The target was a pyridoxamine 5'-phosphate oxidase N-terminal domain-containing protein from the Terrabacteria group, possibly a single domain of it. Its site spanned strands, loops and helices, combining tryptophan and tyrosine rings with acidic and basic side chains.

Target sequence: MPVAKPSASALKRLHEEPNIWLATTRPDGRPHLIPLWFVWRRGRLYLCVESRSIKARNIGVEPRVSLALQDGSKPVICEGLARALTEPWPPEVTRAFHKKYDWGIDPKDEYDQLIEVKPTRWLGW

The starting binder was a 78-residue minibinder with two helices: DDDDDEVEVRLPRFLKIARKLLAKMKKHLAKFQAIVLGGGSDKAIRKAFKKFKKYMRAYAFKMQEPLYDLREFLRELE

Predicted complex (target, then binder):
């Protein structure tokens, strides 16, 4: 089935905004919600996290996630499937993090897990 | 023992992350100051300030992530 794509205004915000809220599901079913850095590239969202973090462990058990940009008056909501990427990490993703945040991501650093989110549905109005 | 080990590991990693964020903040402050002190035009100064503010916002928000992880760990000790 085709995945609904984000609007032109949503695409601009995905490129420009520094933070996105990530909702994951704990093994016992309780929700977990936190903000983090992200990059948007070629139809995917990328997150770089600590592999021992709650969000990384949650995704390892339940890959369905929801993400939202900050401004609730102009909501941009992504539902998707998250997965941990293995090394080597795609260079265009590492360059996108560097361009957006002046921050080199590297699997040897404290943020040692790159997560790719494949959008399955976009909500917004 | 397991809980104590988790706390000690998280505290050193949080400090490493916080120190890296502070170093980035210092770097971008210095870049902005160099343009001001180097006689930058009003336009160049405004552009540099906009970039400086963008990075400061991103780094301040990033500090929240290790604090959330530490708070969740400490909450589960109770």
């Amino acid at each position: 089935m085709p995945v609904a794509k984000p609007s032109a205004s949503a695409l601009k915000r995905l490129h420009e905004e520094p933070n996105i809220w990530l909702a994951t599901t704990r093994p016992d079913g309780r929700p977990h919600l936190i903000p983090l850095w992200f990059v948007w590239r070629r139809g995917r969202l990328y997150l770089c996290v600590e592999s021992r973090s709650i969000k990384a462990r949650n995704i390892g058990v339940e890959p369905r996630v929801s993400l939202a940009l900050q401004d609730g008056s102009k909501p941009v909501i992504c539902e998707g499937l998250a997965r941990a990427l293995t090394e080597p990490w795609p260079p265009e993703v590492t360059r996108a993090f560097h361009k957006k945040y002046d921050w080199g991501i590297d699997p040897k650093d404290e943020y040692d897990q790159l997560i790719e989110v494949k959008p399955t549905r976009w909500l917004g109005w | 023992d397991d809980d104590d080990d988790e706390v000690e590991v998280r505290l050193p990693r949080f400090l490493k992350i916080a120190r890296k964020l502070l170093a980035k903040m210092k770097k971008h402050l210095a870049k902005f100051q160099a343009i001001v002190l180097g006689g930058g035009s009003d336009k160049a100064i405004r552009k540099a300030f906009k970039k400086f503010k963008k990075y400061m916002r991103a780094y301040a928000f990033k500090m929240q992530e290790p604090l959330y992880d530490l708070r969740e760990f400490l909450r589960e000790l109770e």

All structures were models, and all effects on binding were predicted from them rather than measured.

At the start, binder helix 1 ran along target D102, W103 and E110, while helix 2 covered target W37 and Y101 and reached I34 and I54. Each mutant was compared with its parent, the best design up to that point.

The first mutant combined E6R and K16Y, and predicted binding was greatly reduced. In the parent, binder E6 had no lasting contact, and K16 lay against target E110. The mutant could not be placed reliably on the target, so its contacts offered no explanation.

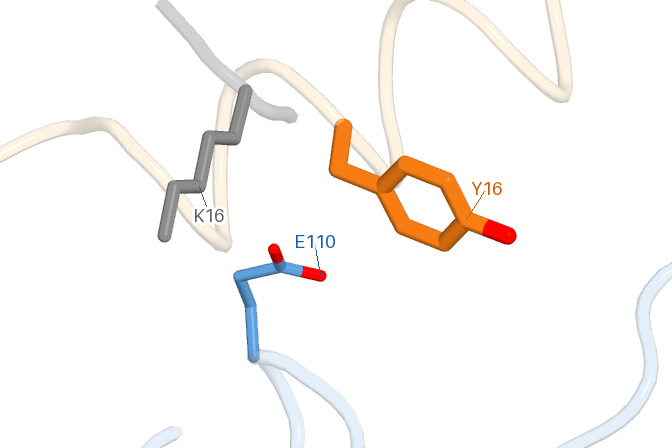
K16Y near target E110, overlaid on the parent's pose, with the old side chain gray, the new one orange and the target blue. In every panel, a dashed line is a polar contact in that particular model; the description keeps to bonds found in a majority of the models.

With K24Q and Y55L, predicted binding was essentially unchanged, and the parent was retained. Binder Q24 gave up the lysine's salt bridge to target D102 but hydrogen-bonded to its side chain and backbone, which may have compensated. Binder L55 still met target Y101 but no longer reached D102.

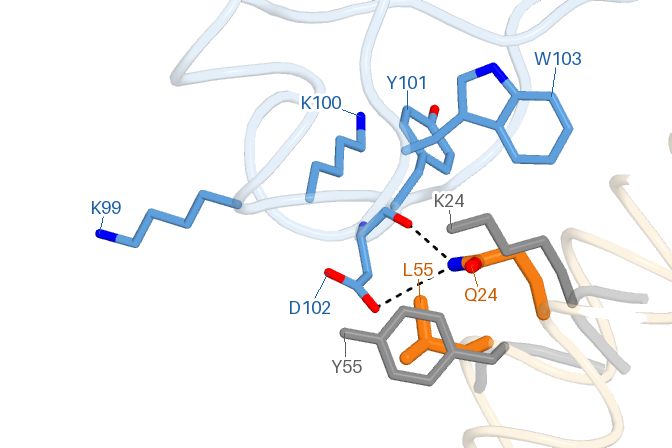
K24Q and Y55L with target K99, K100, Y101, D102 and W103.

The combination of V9D, D42V and E78N was computed to be favorable, and this mutant became the parent. The positions lay in helix 1, helix 2 and the terminal loop, respectively. None touched the target consistently before or after, leaving the gain unexplained.

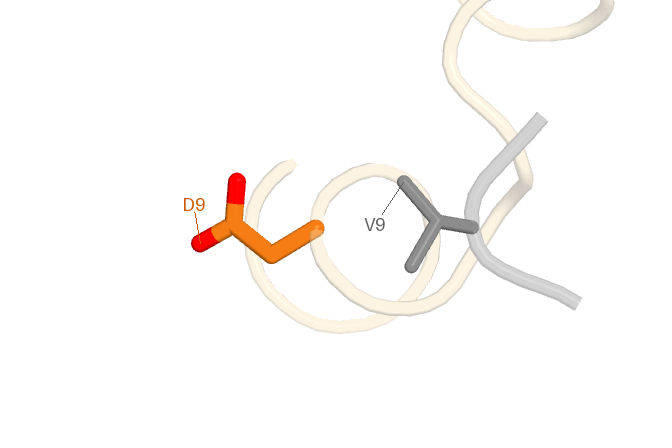
V9D, with the earlier binder overlaid on the new pose and no target residue close enough to draw.

P66I, in helix 2, increased predicted affinity and was carried forward. The proline had made no steady contact, and the isoleucine only grazed target Y111. Elsewhere, binder R10 gained a salt bridge to target E50, and binder D69 lost its like-charge approach to E50, although binder K20 lost its bridge to target E110. Proline lacks the amide hydrogen that helices use for backbone bonding, so the benefit may have come from a more regular helix.

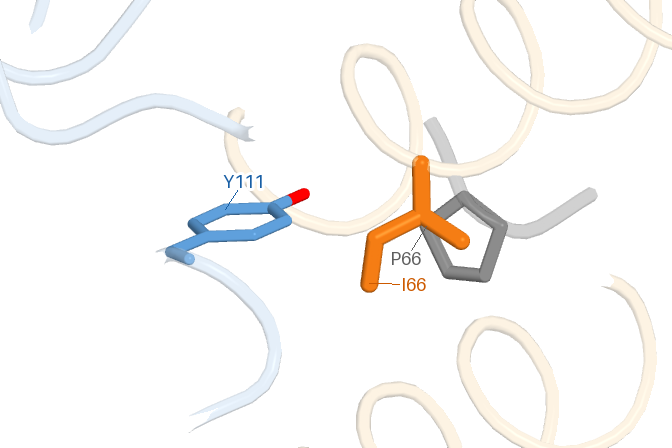
P66I beside target Y111.

A58N was predicted to be harmless, but was not adopted. Like the alanine, binder N58 rested on target Y101 and hydrogen-bonded through its backbone to target W37, an interaction that needs no particular side chain.

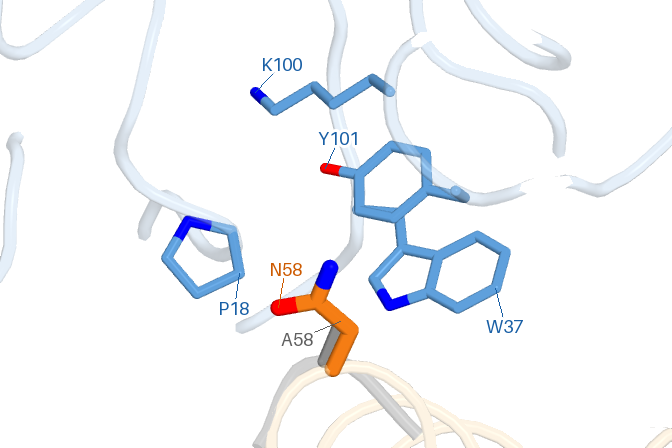
A58N with target P18, W37, K100 and Y101.

When K27I, R57P and A58I were made together, predicted affinity decreased. Binder I27 lost the salt bridge to target D102, binder P57 lost a faint contact with target Q70, and binder I58 added packing against target P18 and W37. The missing charge, a proline within helix 2 and the added bulk were all plausible causes.

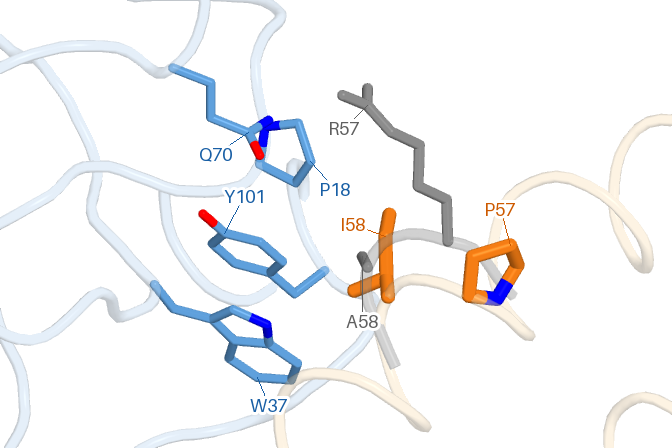
Binder substitutions A58I and R57P with target P18, W37, Q70 and Y101.

Pairing L21W with Y55I was computed to be strongly unfavorable. Binder W21 reached target W37 as well as W103, but binder K20 and K24 came away from W103, perhaps displaced by the large ring. Binder I55 kept contact with target Y101 and lost D102. The two effects could not be separated.

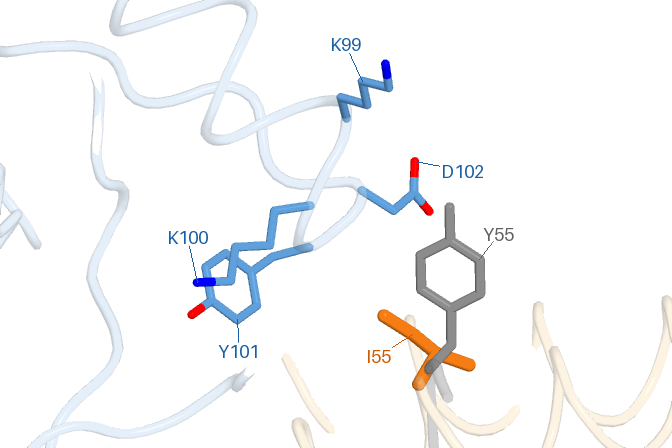
Y55I with target K99, K100, Y101 and D102.

E76V, near the end of helix 2, was predicted to be harmful. The glutamate had formed a salt bridge with target R57, whereas valine found no partner. A new bridge from binder E65 to target K55 apparently did not make up the difference, suggesting that this peripheral charge pair mattered.

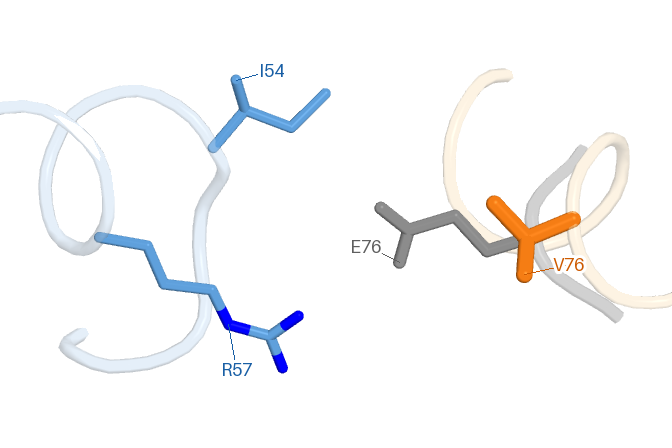
E76V with target I54 and R57.

For the mutant carrying L21D, K62E and E65R, predicted affinity decreased sharply. In the parent, these positions had packed against target W103, the W37 and Y111 pair, and L36, respectively. No dependable bound arrangement emerged, but carboxylates are costly to bury against aromatic rings, which may have contributed.

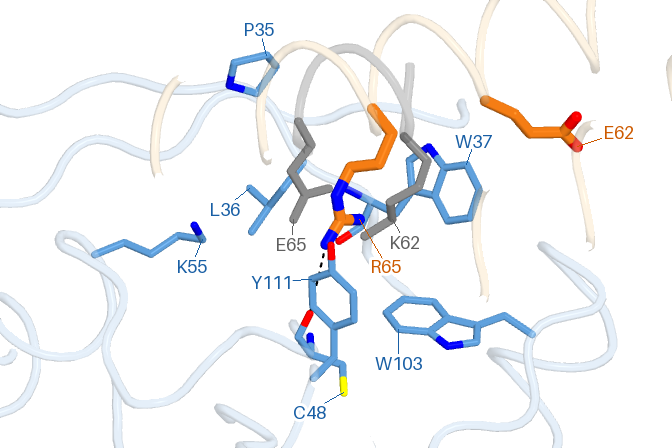
E65R and K62E with target P35, L36, W37, C48, K55, W103 and Y111.

K62F alone greatly reduced predicted binding. Binder K62 had lain against target W37 and Y111, and with phenylalanine the binder's placement became uncertain. Lysine offers aromatic rings a flexible hydrocarbon stem and a positive tip. Neither phenylalanine nor the earlier glutamate supplies both, a possible reason for their results.

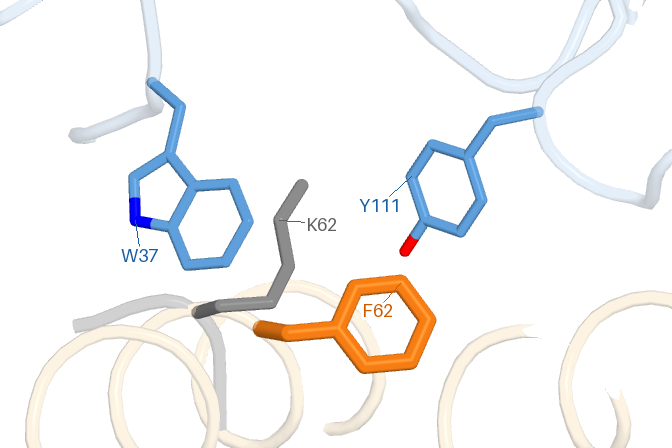
K62F with target W37 and Y111.

Together, K27M, Y55W and Y59P were predicted to be very harmful. Binder W55 kept the tyrosine's partners, but binder M27 lost the salt bridge to target D102, and binder H28 also let go of D102. Binder P59 only brushed target W37 and lacked the tyrosine's hydrogen bond to the target Y101 backbone. Proline may also have distorted helix 2.

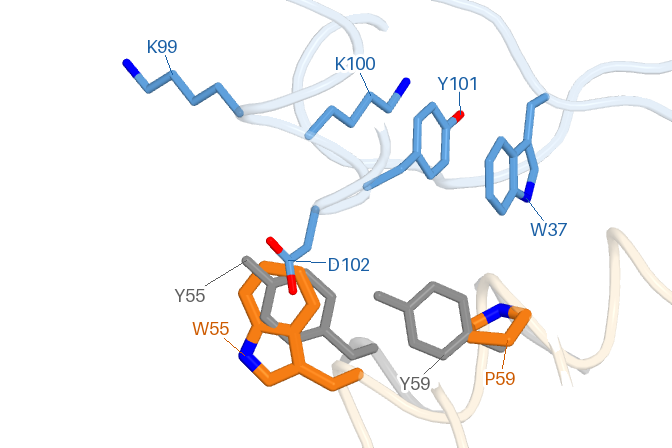
Y55W and Y59P with target W37, K99, K100, Y101 and D102.

F61W left predicted binding about unchanged, so the parent stayed. The larger ring kept target N19 and Q70 and exchanged P18 for W21 and P35. This surface seemed to have room for either aromatic side chain, without rewarding the extra size.

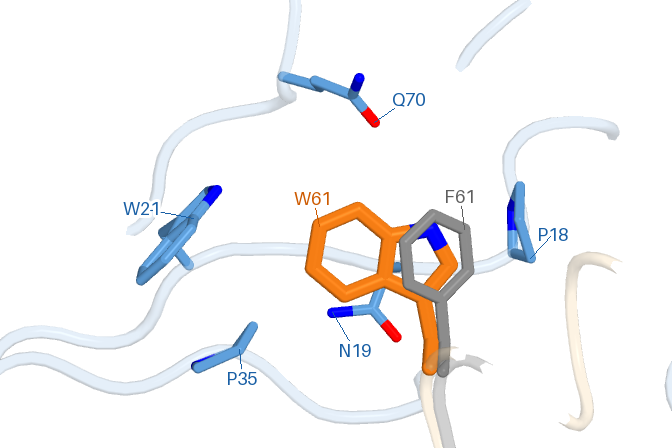
F61W with target P18, N19, W21, P35 and Q70.

K24Q was next paired with K47E; predicted binding improved, and both entered the parent. Binder Q24 again replaced the salt bridge to target D102 with a hydrogen bond, retaining its contacts with the D102 backbone and W103. Binder position 47 had no regular partner in either form. Elsewhere, binder R13 gained a hydrogen bond to the target D109 backbone, and binder E65 met target Y111. K24Q had been neutral alongside Y55L, and neither of the new substitutions was tested alone, so the credit belonged to the pair.

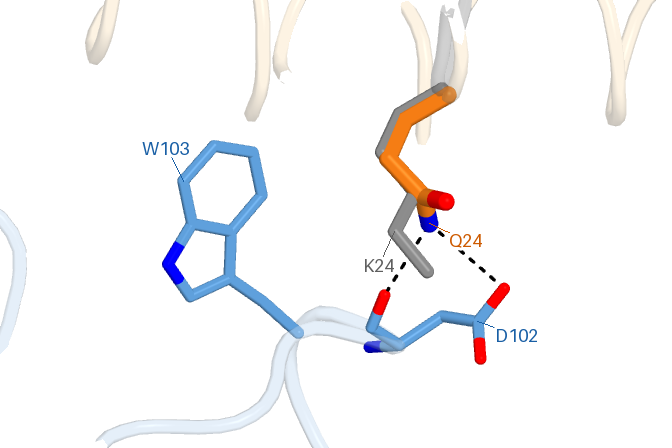
K24Q with target D102 and W103.

A mutant with L21A, H28Q and A58L was computed to be unfavorable. Binder A21 still touched target W103, but binder positions 28 and 24 lost their hydrogen bonds to the target D102 side chain. Binder L58 reached target P18 while losing the backbone bond to W37. A weakened polar network was one possible cause.

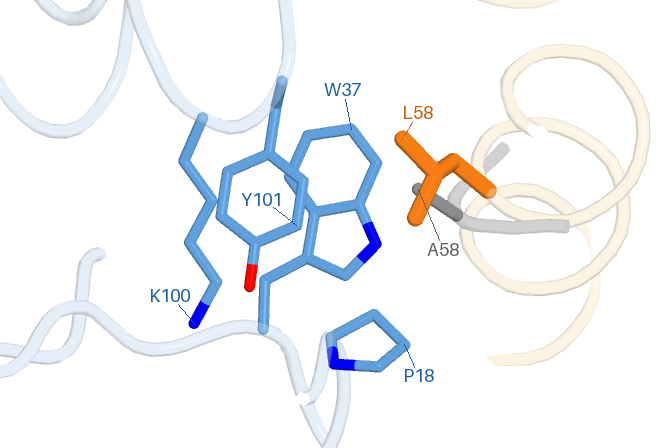
A58L with target P18, W37, K100 and Y101.

Y55L together with A58L reduced predicted binding. Binder L55 only skimmed target Y101 and D102, where the broader tyrosine had packed. Binder L58 added target P18 and this time preserved the backbone bond to W37, so keeping that bond was evidently not enough.

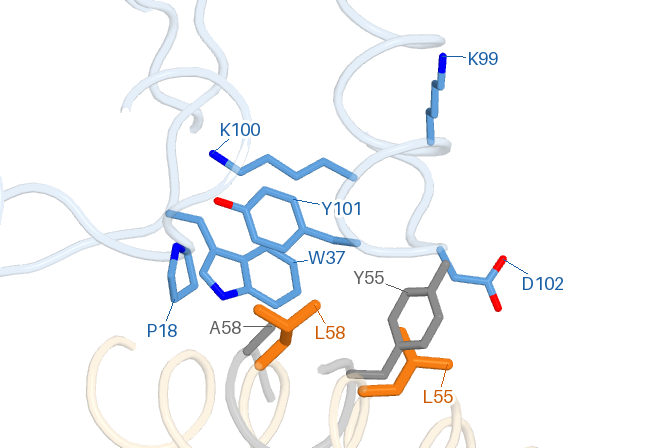
A58L and Y55L with target P18, W37, K99, K100, Y101 and D102.

With F61S and E72Y, predicted affinity decreased steeply. Binder S61 hydrogen-bonded to target N19 but gave up the ring's packing across P18, N19 and Q70. Binder Y72 stayed on target I54 and traded a hydrogen bond to H32 for packing. Since tryptophan had been tolerated at binder position 61, the missing ring was a reasonable suspect, though not an isolated one.

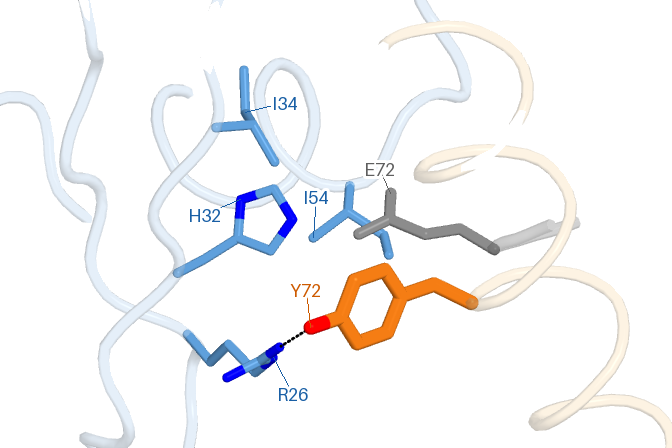
E72Y with target R26, H32, I34 and I54.

On its own, A58L was predicted to be harmful. Leucine kept the alanine's contacts with target W37 and Y101 and added P18, so lost contacts did not explain the result. Nor did size alone, because asparagine had been tolerated in an earlier parent. Branched nonpolar side chains may have suited this spot poorly, consistent with every mutant carrying leucine or isoleucine there.

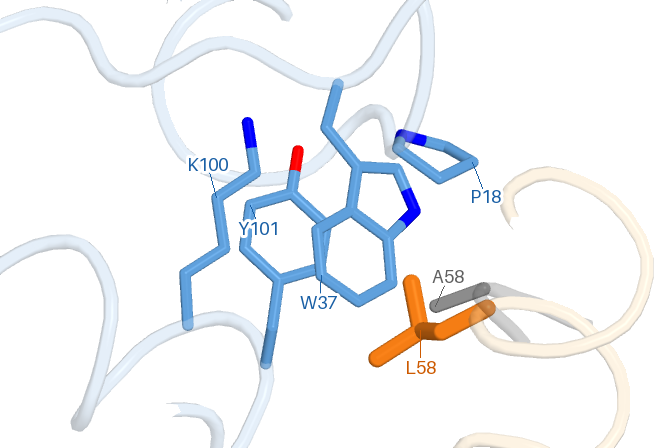
A58L beside target P18, W37, K100 and Y101.

The substitutions Y59I, E65L and E76R were jointly computed to be highly unfavorable. Binder I59 scarcely reached target W37 and lost the hydrogen bond to the Y101 backbone. Binder L65 touched target P35, where glutamate had contacted L36, Y111 and the W37 backbone. Binder R76 lost the salt bridge to target R57. Each substitution thus removed a polar interaction, and the losses may have accumulated.

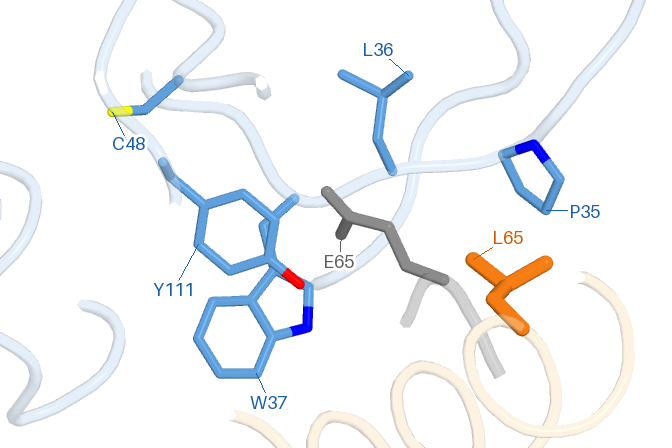
E65L with target P35, L36, W37, C48 and Y111.

R13H and F14R, neighbors in helix 1, greatly reduced predicted binding. Binder R13 had hydrogen-bonded to the backbone of target D109 and E110, while binder F14 had lightly touched target E50 and Y111. The mutant's position was too uncertain to assign contacts, though histidine may have lacked arginine's reach.

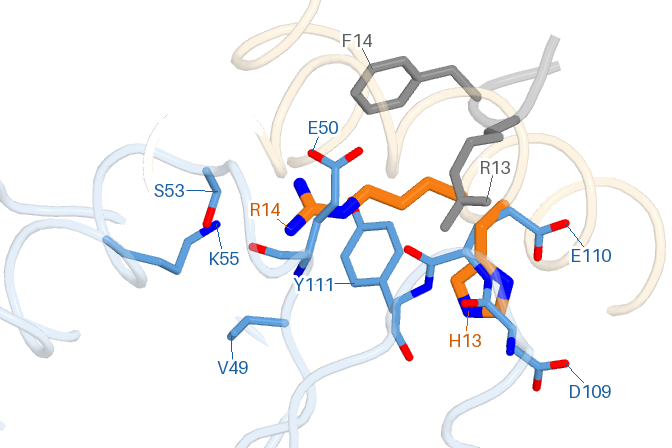
R13H and F14R, overlaid on the parent's pose, with target V49, E50, S53, K55, D109, E110 and Y111.

The best design overall carried V9D, K24Q, D42V, K47E, P66I and E78N. Its predicted binding was greatly improved over the start, although confidence in its modelled interface was only moderate.

Final sequence: DDDDDEVEDRLPRFLKIARKLLAQMKKHLAKFQAIVLGGGSVKAIREAFKKFKKYMRAYAFKMQEILYDLREFLRELN

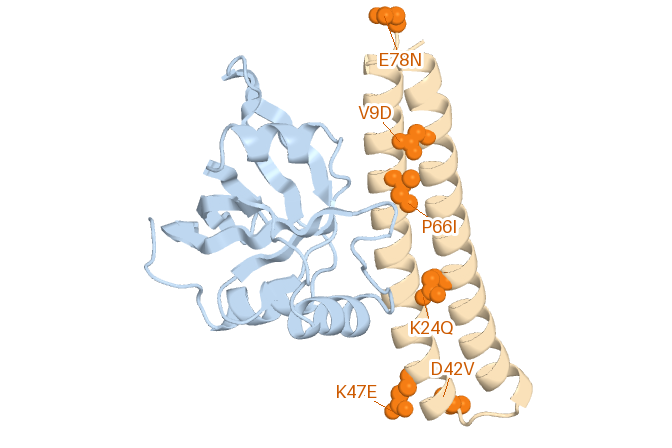
The final complex, with the target pale blue, the binder pale orange and side chains that differ from the start as orange spheres.

The predictions favored a binder that covered the target's aromatic residues and paired with the polar groups around them. On helix 1, this meant aliphatic I17 and L21 against target W103, and Q24, K27 and H28 offering hydrogen bonds or positive charge to target D102. Long basic side chains at binder positions 10, 13, 16 and 20 met target E50, D109 and E110, while acidic E6 and D9 of the binder paired with target R52 in the final model.

On helix 2, they favored Y55 and either alanine or asparagine at 58 against target Y101, Y59 and K62 against target W37, and an aromatic ring at 61 over target N19 and Q70. Binder E65, D69, E72 and E76 supplied acidic partners for the target's W37 backbone, K55, H32 and R57, respectively.

Single substitutions gave the clearest guidance: the predictions preferred isoleucine to proline at binder position 66 and disfavored leucine at 58, phenylalanine at 62 and valine at 76. Combined substitutions argued, less certainly, against new prolines in helix 2, removing the rings at 59 or 61, and disturbing binder R13, F14 or L21.